User: The target is a NinX family phage protein from Burkholderia: MKVGELSGALLDYWVCKGEGLNVIVAMRENCGDTEPSCLEVNDRGVRILRHMPSTTWAEGGPIIDRVPFGIFERVDGEWAAGIYRPQAGMRDLCIAYQTGETLLIAAMRAYVASKFGDEVPDEE
The starting design is a 64-residue minibinder: MNFILRDRGKPYRPRKISEESIAGVNFEPLWEKLAEALRVKPNGVVTVTVEGKTFRFEAERLPQ

The two are predicted to dock like this:
């Protein structure tokens, strides 16, 4: 699956994988949810926390503050975010550039691409 | 924090010089207010306030 197509729980899942968290994508039980969630599981397999970094600024903002994003731009009613890696004696290398309908989505997609490349395995 | 802000093709390079972390605010309205401030004053220090928190950036207009 292309990273630029990730949204919702799948995008959240790969962001959390990039953070080193143990996460799954599943429907929360007995919550009436109509869509899956990204859920952290502990070392006993217990679901302990829902993560929504692509839609909740309290969760995505710390990533944006910490990750050395090189560009944030507005393009034709959409957002774009890029991550650059410094190169000694050379221009910075663009290692990820992604778009999204919100700045948070664009930034989270760029973060995932910076960790895993432009494509990720399909998840169940 | 140091990044290129490109607003409708016009590039600027703000660098945050204040201590306050951006992790505690919505960066989208921060970006929008920063872009507006840079349109008025593209070089030098600009100040923006979002959600009661104040941020200062030293900025420059980049060449096209």
């Amino acid at each position: 699956m292309k990273v630029g197509e990730l949204s919702g729980a799948l995008l959240d899942y790969w962001v959390c994988k990039g953070e080193g968290l143990n996460v799954i994508v599943a429907m929360r039980e007995n919550c009436g949810d109509t869509e899956p969630s990204c859920l952290e599981v502990n070392d006993r397999g217990v679901r302990i926390l829902r993560h929504m970094p692509s839609t909740t600024w309290a969760e995505g903002g710390p990533i944006i503050d910490r990750v050395p994003f090189g560009i944030f731009e507005r393009v034709d009613g959409e957002w774009a975010a890029g991550i650059y890696r410094p190169q000694a004696g050379m221009r910075d290398l663009c290692i990820a550039y992604q778009t999204g309908e919100t700045l948070l989505i664009a930034a989270m997609r760029a973060y995932v691409a910076s960790k895993f490349g432009d494509e990720v395995p399909d998840e169940e | 924090m140091n990044f290129i802000l490109r607003d409708r093709g016009k590039p600027y390079r703000p660098r945050k010089i204040s201590e306050e972390s951006i992790a505690g605010v919505n960066f989208e309205p921060l970006w929008e207010k920063l872009a507006e401030a840079l349109r008025v004053k593209p070089n030098g220090v600009v100040t923006v306030t979002v959600e009661g928190k104040t941020f200062r950036f030293e900025a420059e207009r980049l060449p096209q």
Where do they meet?

Expert: The binder's first strand pairs with target strand G70 to R74. A binder loop meets target W57, P62, I64 and D65, and the following helix covers a largely hydrophobic patch including target F72, W79 and L103. All structures and outcomes here are computed predictions, not measurements.

User: What does the binder swap A59S do?

Expert: A59, in the fourth strand, has no lasting target contact. The design ranks lower than the start. Serine makes no contact either, but binder I22 and F27 lose target I64, while binder E28 gains contact with target T102 and the L103 backbone. The effect is presumably indirect.

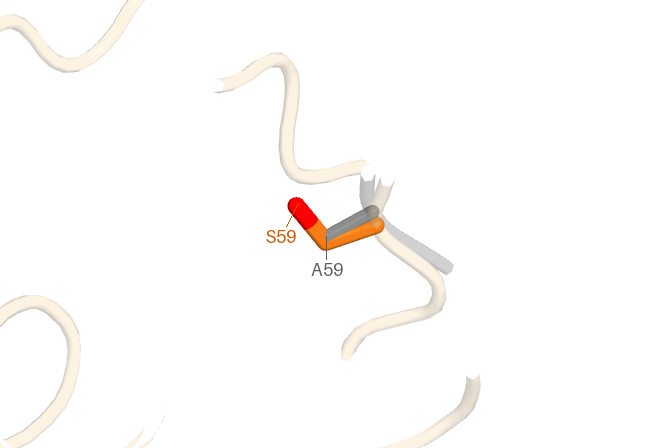
A59S, with no target residue near enough to draw; close-ups show old side chains gray, new ones orange and target residues blue. In every panel, a dashed line is a polar contact in that particular model; some don't hold up in repeat predictions, and the text doesn't count them.

User: And R6E, in the first strand?

Expert: R6 lies against target I71, forms a salt bridge with E73 and shares backbone hydrogen bonds with F72 and R74. With glutamate, the design ranks far lower and cannot be placed reliably. Repulsion from target E73 may contribute.

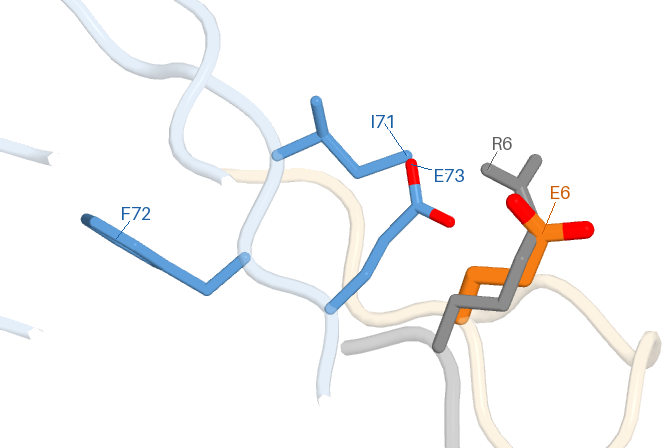
R6E beside target I71, F72 and E73.

User: What about E28R, in the helix?

Expert: E28 touches target W79 and L103, hydrogen bonding to W79. This design ranks far lower, with no dependable binding arrangement. Arginine probably cannot replace glutamate as a hydrogen bond acceptor.

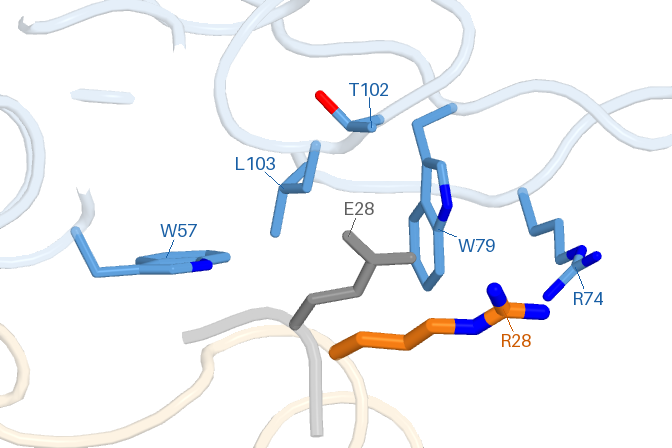
E28R with target W57, R74, W79, T102 and L103.

User: How does P14V fare?

Expert: P14, in the second strand, makes no steady contact with the target. Valine ranks higher, and this becomes the parent sequence for subsequent swaps. V14 also stays off the target, though binder E28 gains a hydrogen bond to the target L103 backbone. Valine may suit a strand better than proline does.

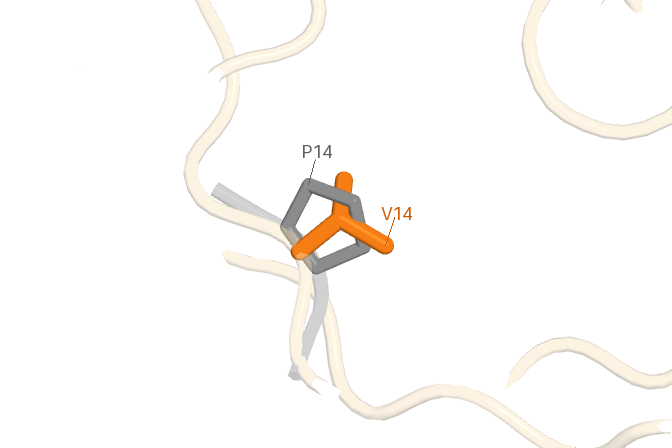
P14V, with no target residue close enough to show.

User: What happens with E32M?

Expert: Helix residue E32 forms a salt bridge with target R74 in the starting design, but rests against W79 in the parent sequence. The design ranks higher, so M32 is kept alongside V14. Methionine also meets W79, and binder R8 gains a backbone hydrogen bond with target R74. A flexible nonpolar chain plausibly suits the tryptophan ring better.

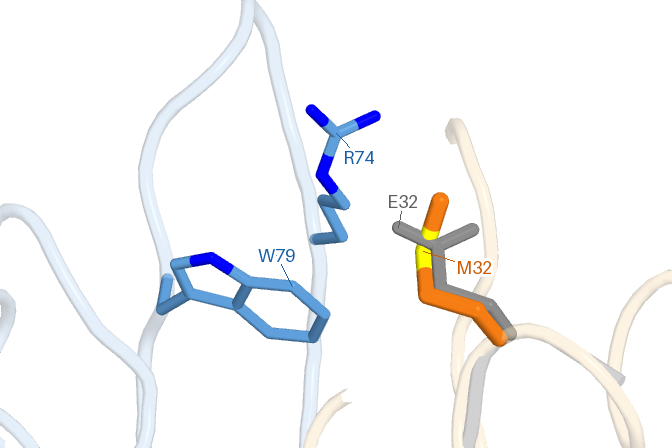
E32M beside target R74 and W79.

User: And its neighbor, W31E?

Expert: W31 contacts target F72, E73, R74, W79 and L103, and hydrogen bonds to the F72 backbone. Glutamate ranks far lower, leaving the binder's placement uncertain. It likely lacks both the broad surface and the ring NH donor that this site favors.

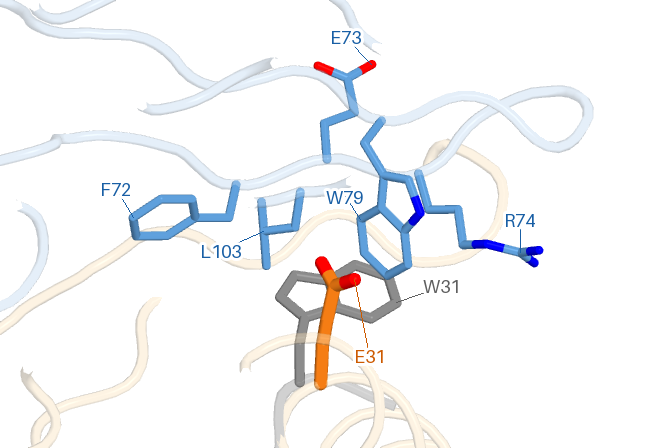
W31E laid onto the earlier design's pose, among target F72, E73, R74, W79 and L103.

User: What does F3Y do?

Expert: F3, in the first strand, lies over target G70 and F72. The design ranks far lower, and no reliable complex emerges. Tyrosine adds only a hydroxyl, which may be crowded or buried without a partner.

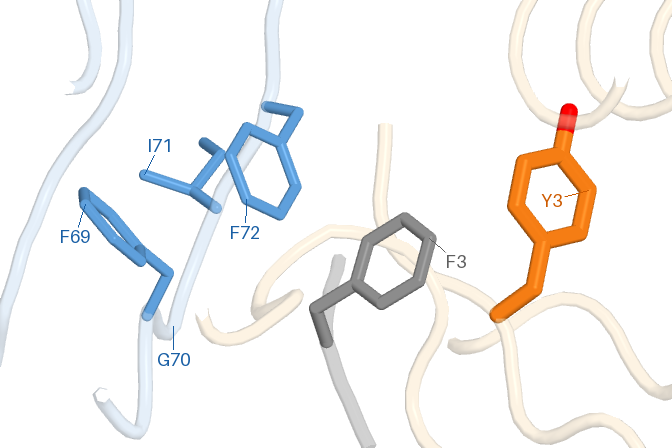
F3Y laid onto the earlier design's pose, beside target F69 to F72.

User: How about I4L?

Expert: I4 touches target I71 and pairs its backbone with G70 and F72. Leucine ranks lower. It keeps the same contacts, so they don't explain the result; isoleucine's branching near the backbone may better support the strand.

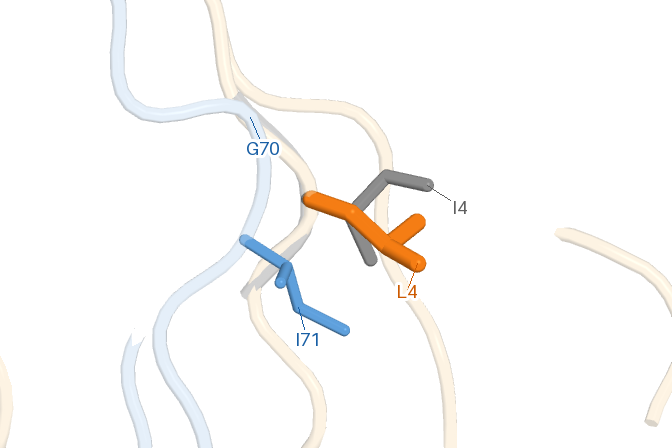
I4L beside target G70 and I71.

User: What about E28W?

Expert: In the parent sequence, E28 sits against target W79 and L103 and hydrogen bonds to the L103 backbone. Tryptophan ranks far lower, without a trustworthy placement. Its ring cannot accept that bond and may be too bulky.

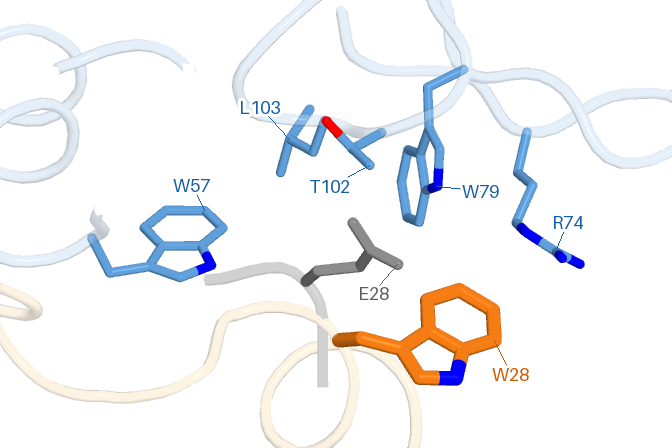
E28W with target W57, R74, W79, T102 and L103.

User: And F3W?

Expert: This replaces the phenyl ring on target G70 and F72, and the design ranks lower. W3 keeps both contacts, reaches target I64 and hydrogen bonds to the V67 backbone. Among other shifts, however, binder R6 and R8 lose their backbone bonds to target R74, suggesting disturbed strand pairing. Since the smaller tyrosine fares worse, size alone cannot explain this position.

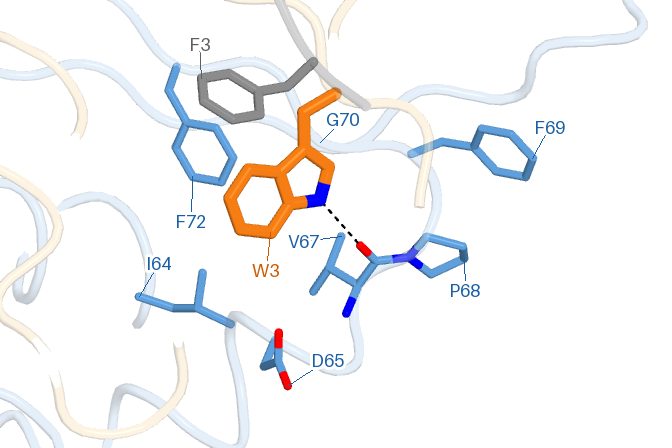
F3W near target I64, V67, G70 and F72.

User: What comes of M32N?

Expert: M32 leans on target W79. With asparagine the design ranks lower. N32 only grazes target R74 and W79, probably being too short and polar to cover the ring.

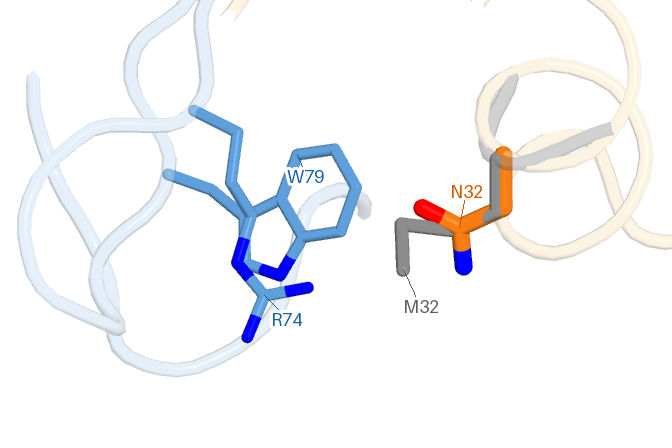
M32N beside target R74 and W79.

User: What about A23G, in the loop?

Expert: A23 touches target P62 and D65. The design ranks about the same, and the parent sequence keeps alanine. Glycine just brushes target W57, G61, P62 and D65. Binder I22 loses target I64 and D65, while binder E28 gains a hydrogen bond to W79, changes that may offset each other.

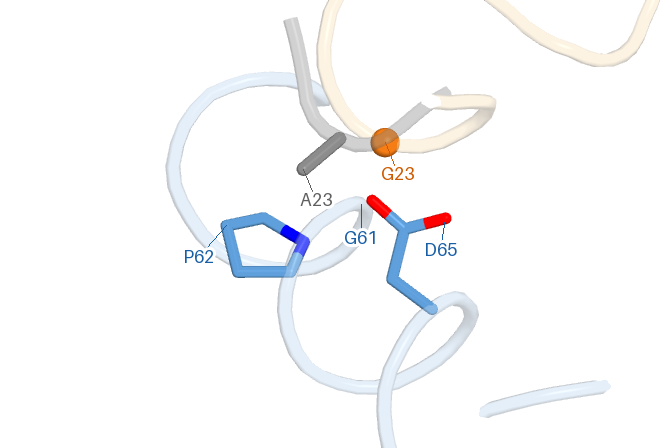
A23G beside target G61, P62 and D65.

User: How does R6Y fare?

Expert: R6 lies along target I71 and E73, with backbone bonds to F72 and R74. Tyrosine ranks far lower. It retains only the E73 contact, and binder R8 also loses its bond to target R74. Together with R6E, this suggests that a flexible positive chain near E73 helps hold the strands together.

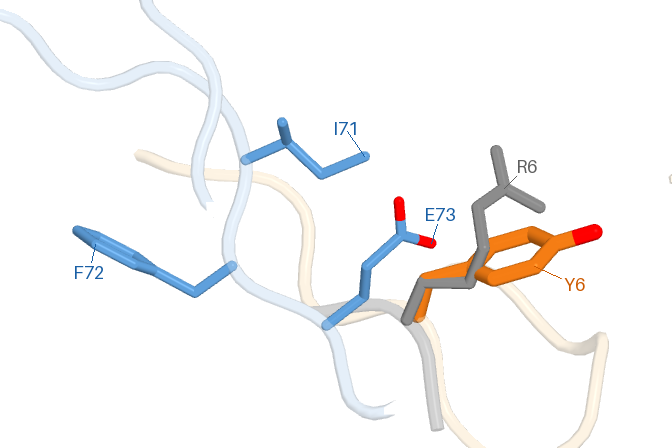
R6Y beside target I71, F72 and E73.

User: And A23Y?

Expert: Here a ring replaces the methyl group facing target P62 and D65. The design ranks far lower. Y23 meets target G61 and P62, but binder F27 loses I64, and binder R6 and R8 lose their bonds to R74. As glycine is tolerated, the added bulk probably displaces the binder.

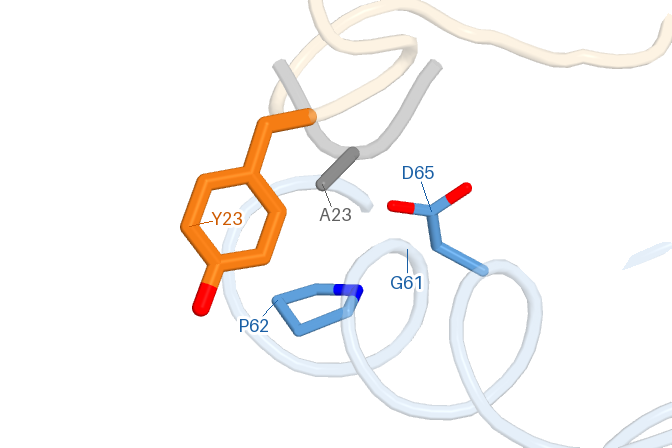
A23Y beside target G61, P62 and D65.

User: What does E28F do?

Expert: It removes the glutamate that touches target W79 and bonds to the L103 backbone. The result ranks far lower, with no convincing docked structure. Like arginine and tryptophan, phenylalanine is larger and lacks an acceptor, and either feature could matter.

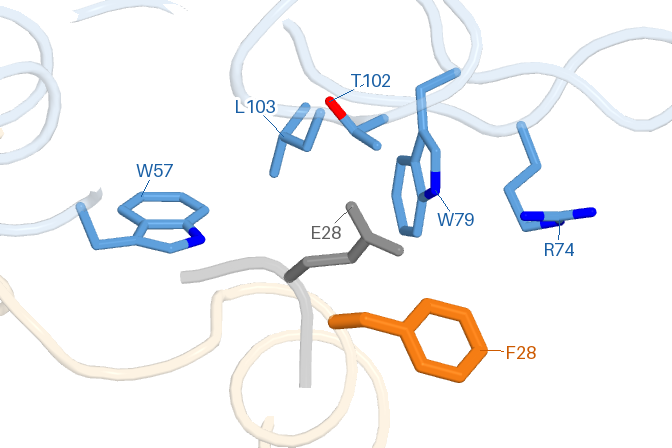
E28F with target W57, R74, W79, T102 and L103.

User: How about N26F?

Expert: Loop residue N26 nestles against target W57 and hydrogen bonds to it. Phenylalanine ranks far lower, and the binder's position becomes uncertain. An aromatic ring apparently cannot stand in for that small polar contact.

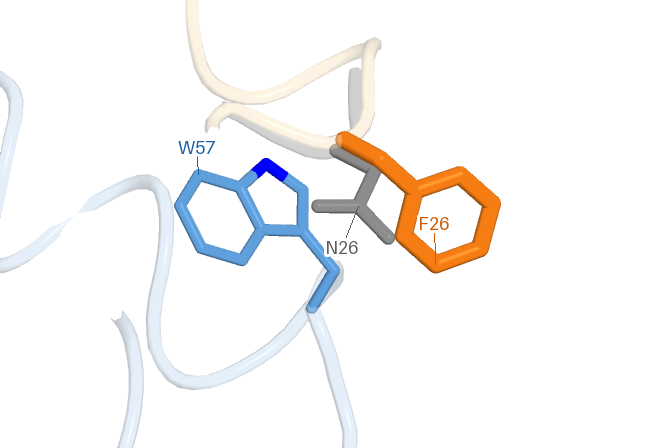
N26F beside target W57.

User: And I22L?

Expert: I22, in the same loop, contacts target I64 and D65. This design ranks far lower. Leucine keeps only D65, binder F27 also loses I64, and binder R8 loses its bond to R74. The two side chains are the same size, so shape is the likely cause.

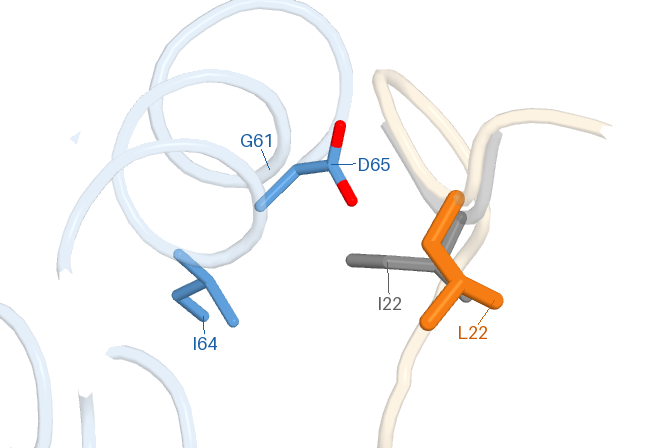
I22L beside target G61, I64 and D65.

User: What happens with P29A?

Expert: P29, in the helix, has no lasting target contact. Alanine ranks higher and joins the parent sequence. A29 stays off the target too, and binder M1 loses its contact with target F72, so contacts don't explain the gain. Alanine may let the helix settle more favorably.

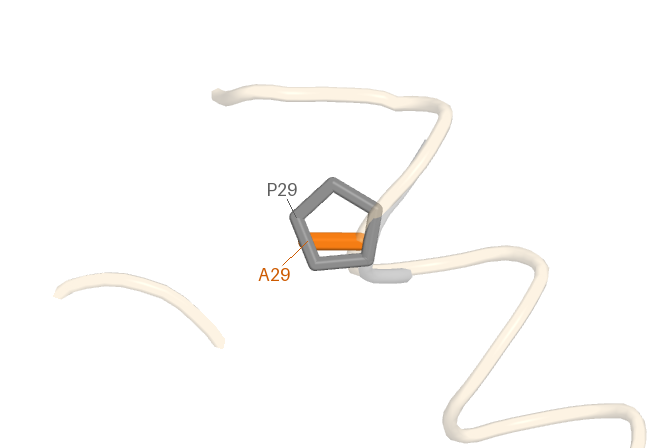
P29A, with no target residue close enough to show.

User: Which design is best overall?

Expert: P14V+E32M+P29A ranks far higher than the start, with a confidently predicted interface: MNFILRDRGKPYRVRKISEESIAGVNFEALWMKLAEALRVKPNGVVTVTVEGKTFRFEAERLPQ

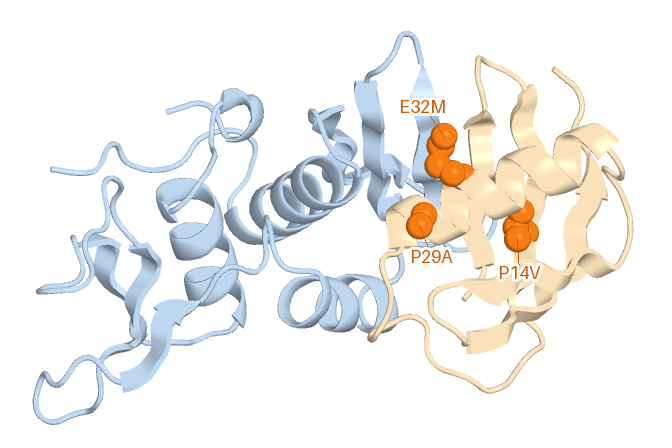
The final complex, with the target pale blue, the binder pale orange and the side chains changed by P14V+E32M+P29A as orange spheres.

User: What does this target want from a binder?

Expert: The predictions favor a strand paired with target G70 to R74, carrying phenylalanine at binder position 3, isoleucine at 4 and arginine at 6 beside target E73. In the binder loop, they favor isoleucine at 22 against target I64, a small residue at 23 and asparagine at 26 bonding to target W57.

In the binder helix, aromatic F27 and W31 cover the patch around target F72 and L103, though F27 is never swapped. Glutamate at 28 supplies a hydrogen bond acceptor, and methionine at 32 suits target W79. Off the interface, V14 and A29 are favored over proline, and A59 over serine.

The predictions disfavor bulky replacements at 23, 26 and 28, glutamate at 6 or 31, tyrosine at 6 and a short polar chain at 32. Even conservative swaps, such as F3Y and I22L, can sharply weaken predicted binding.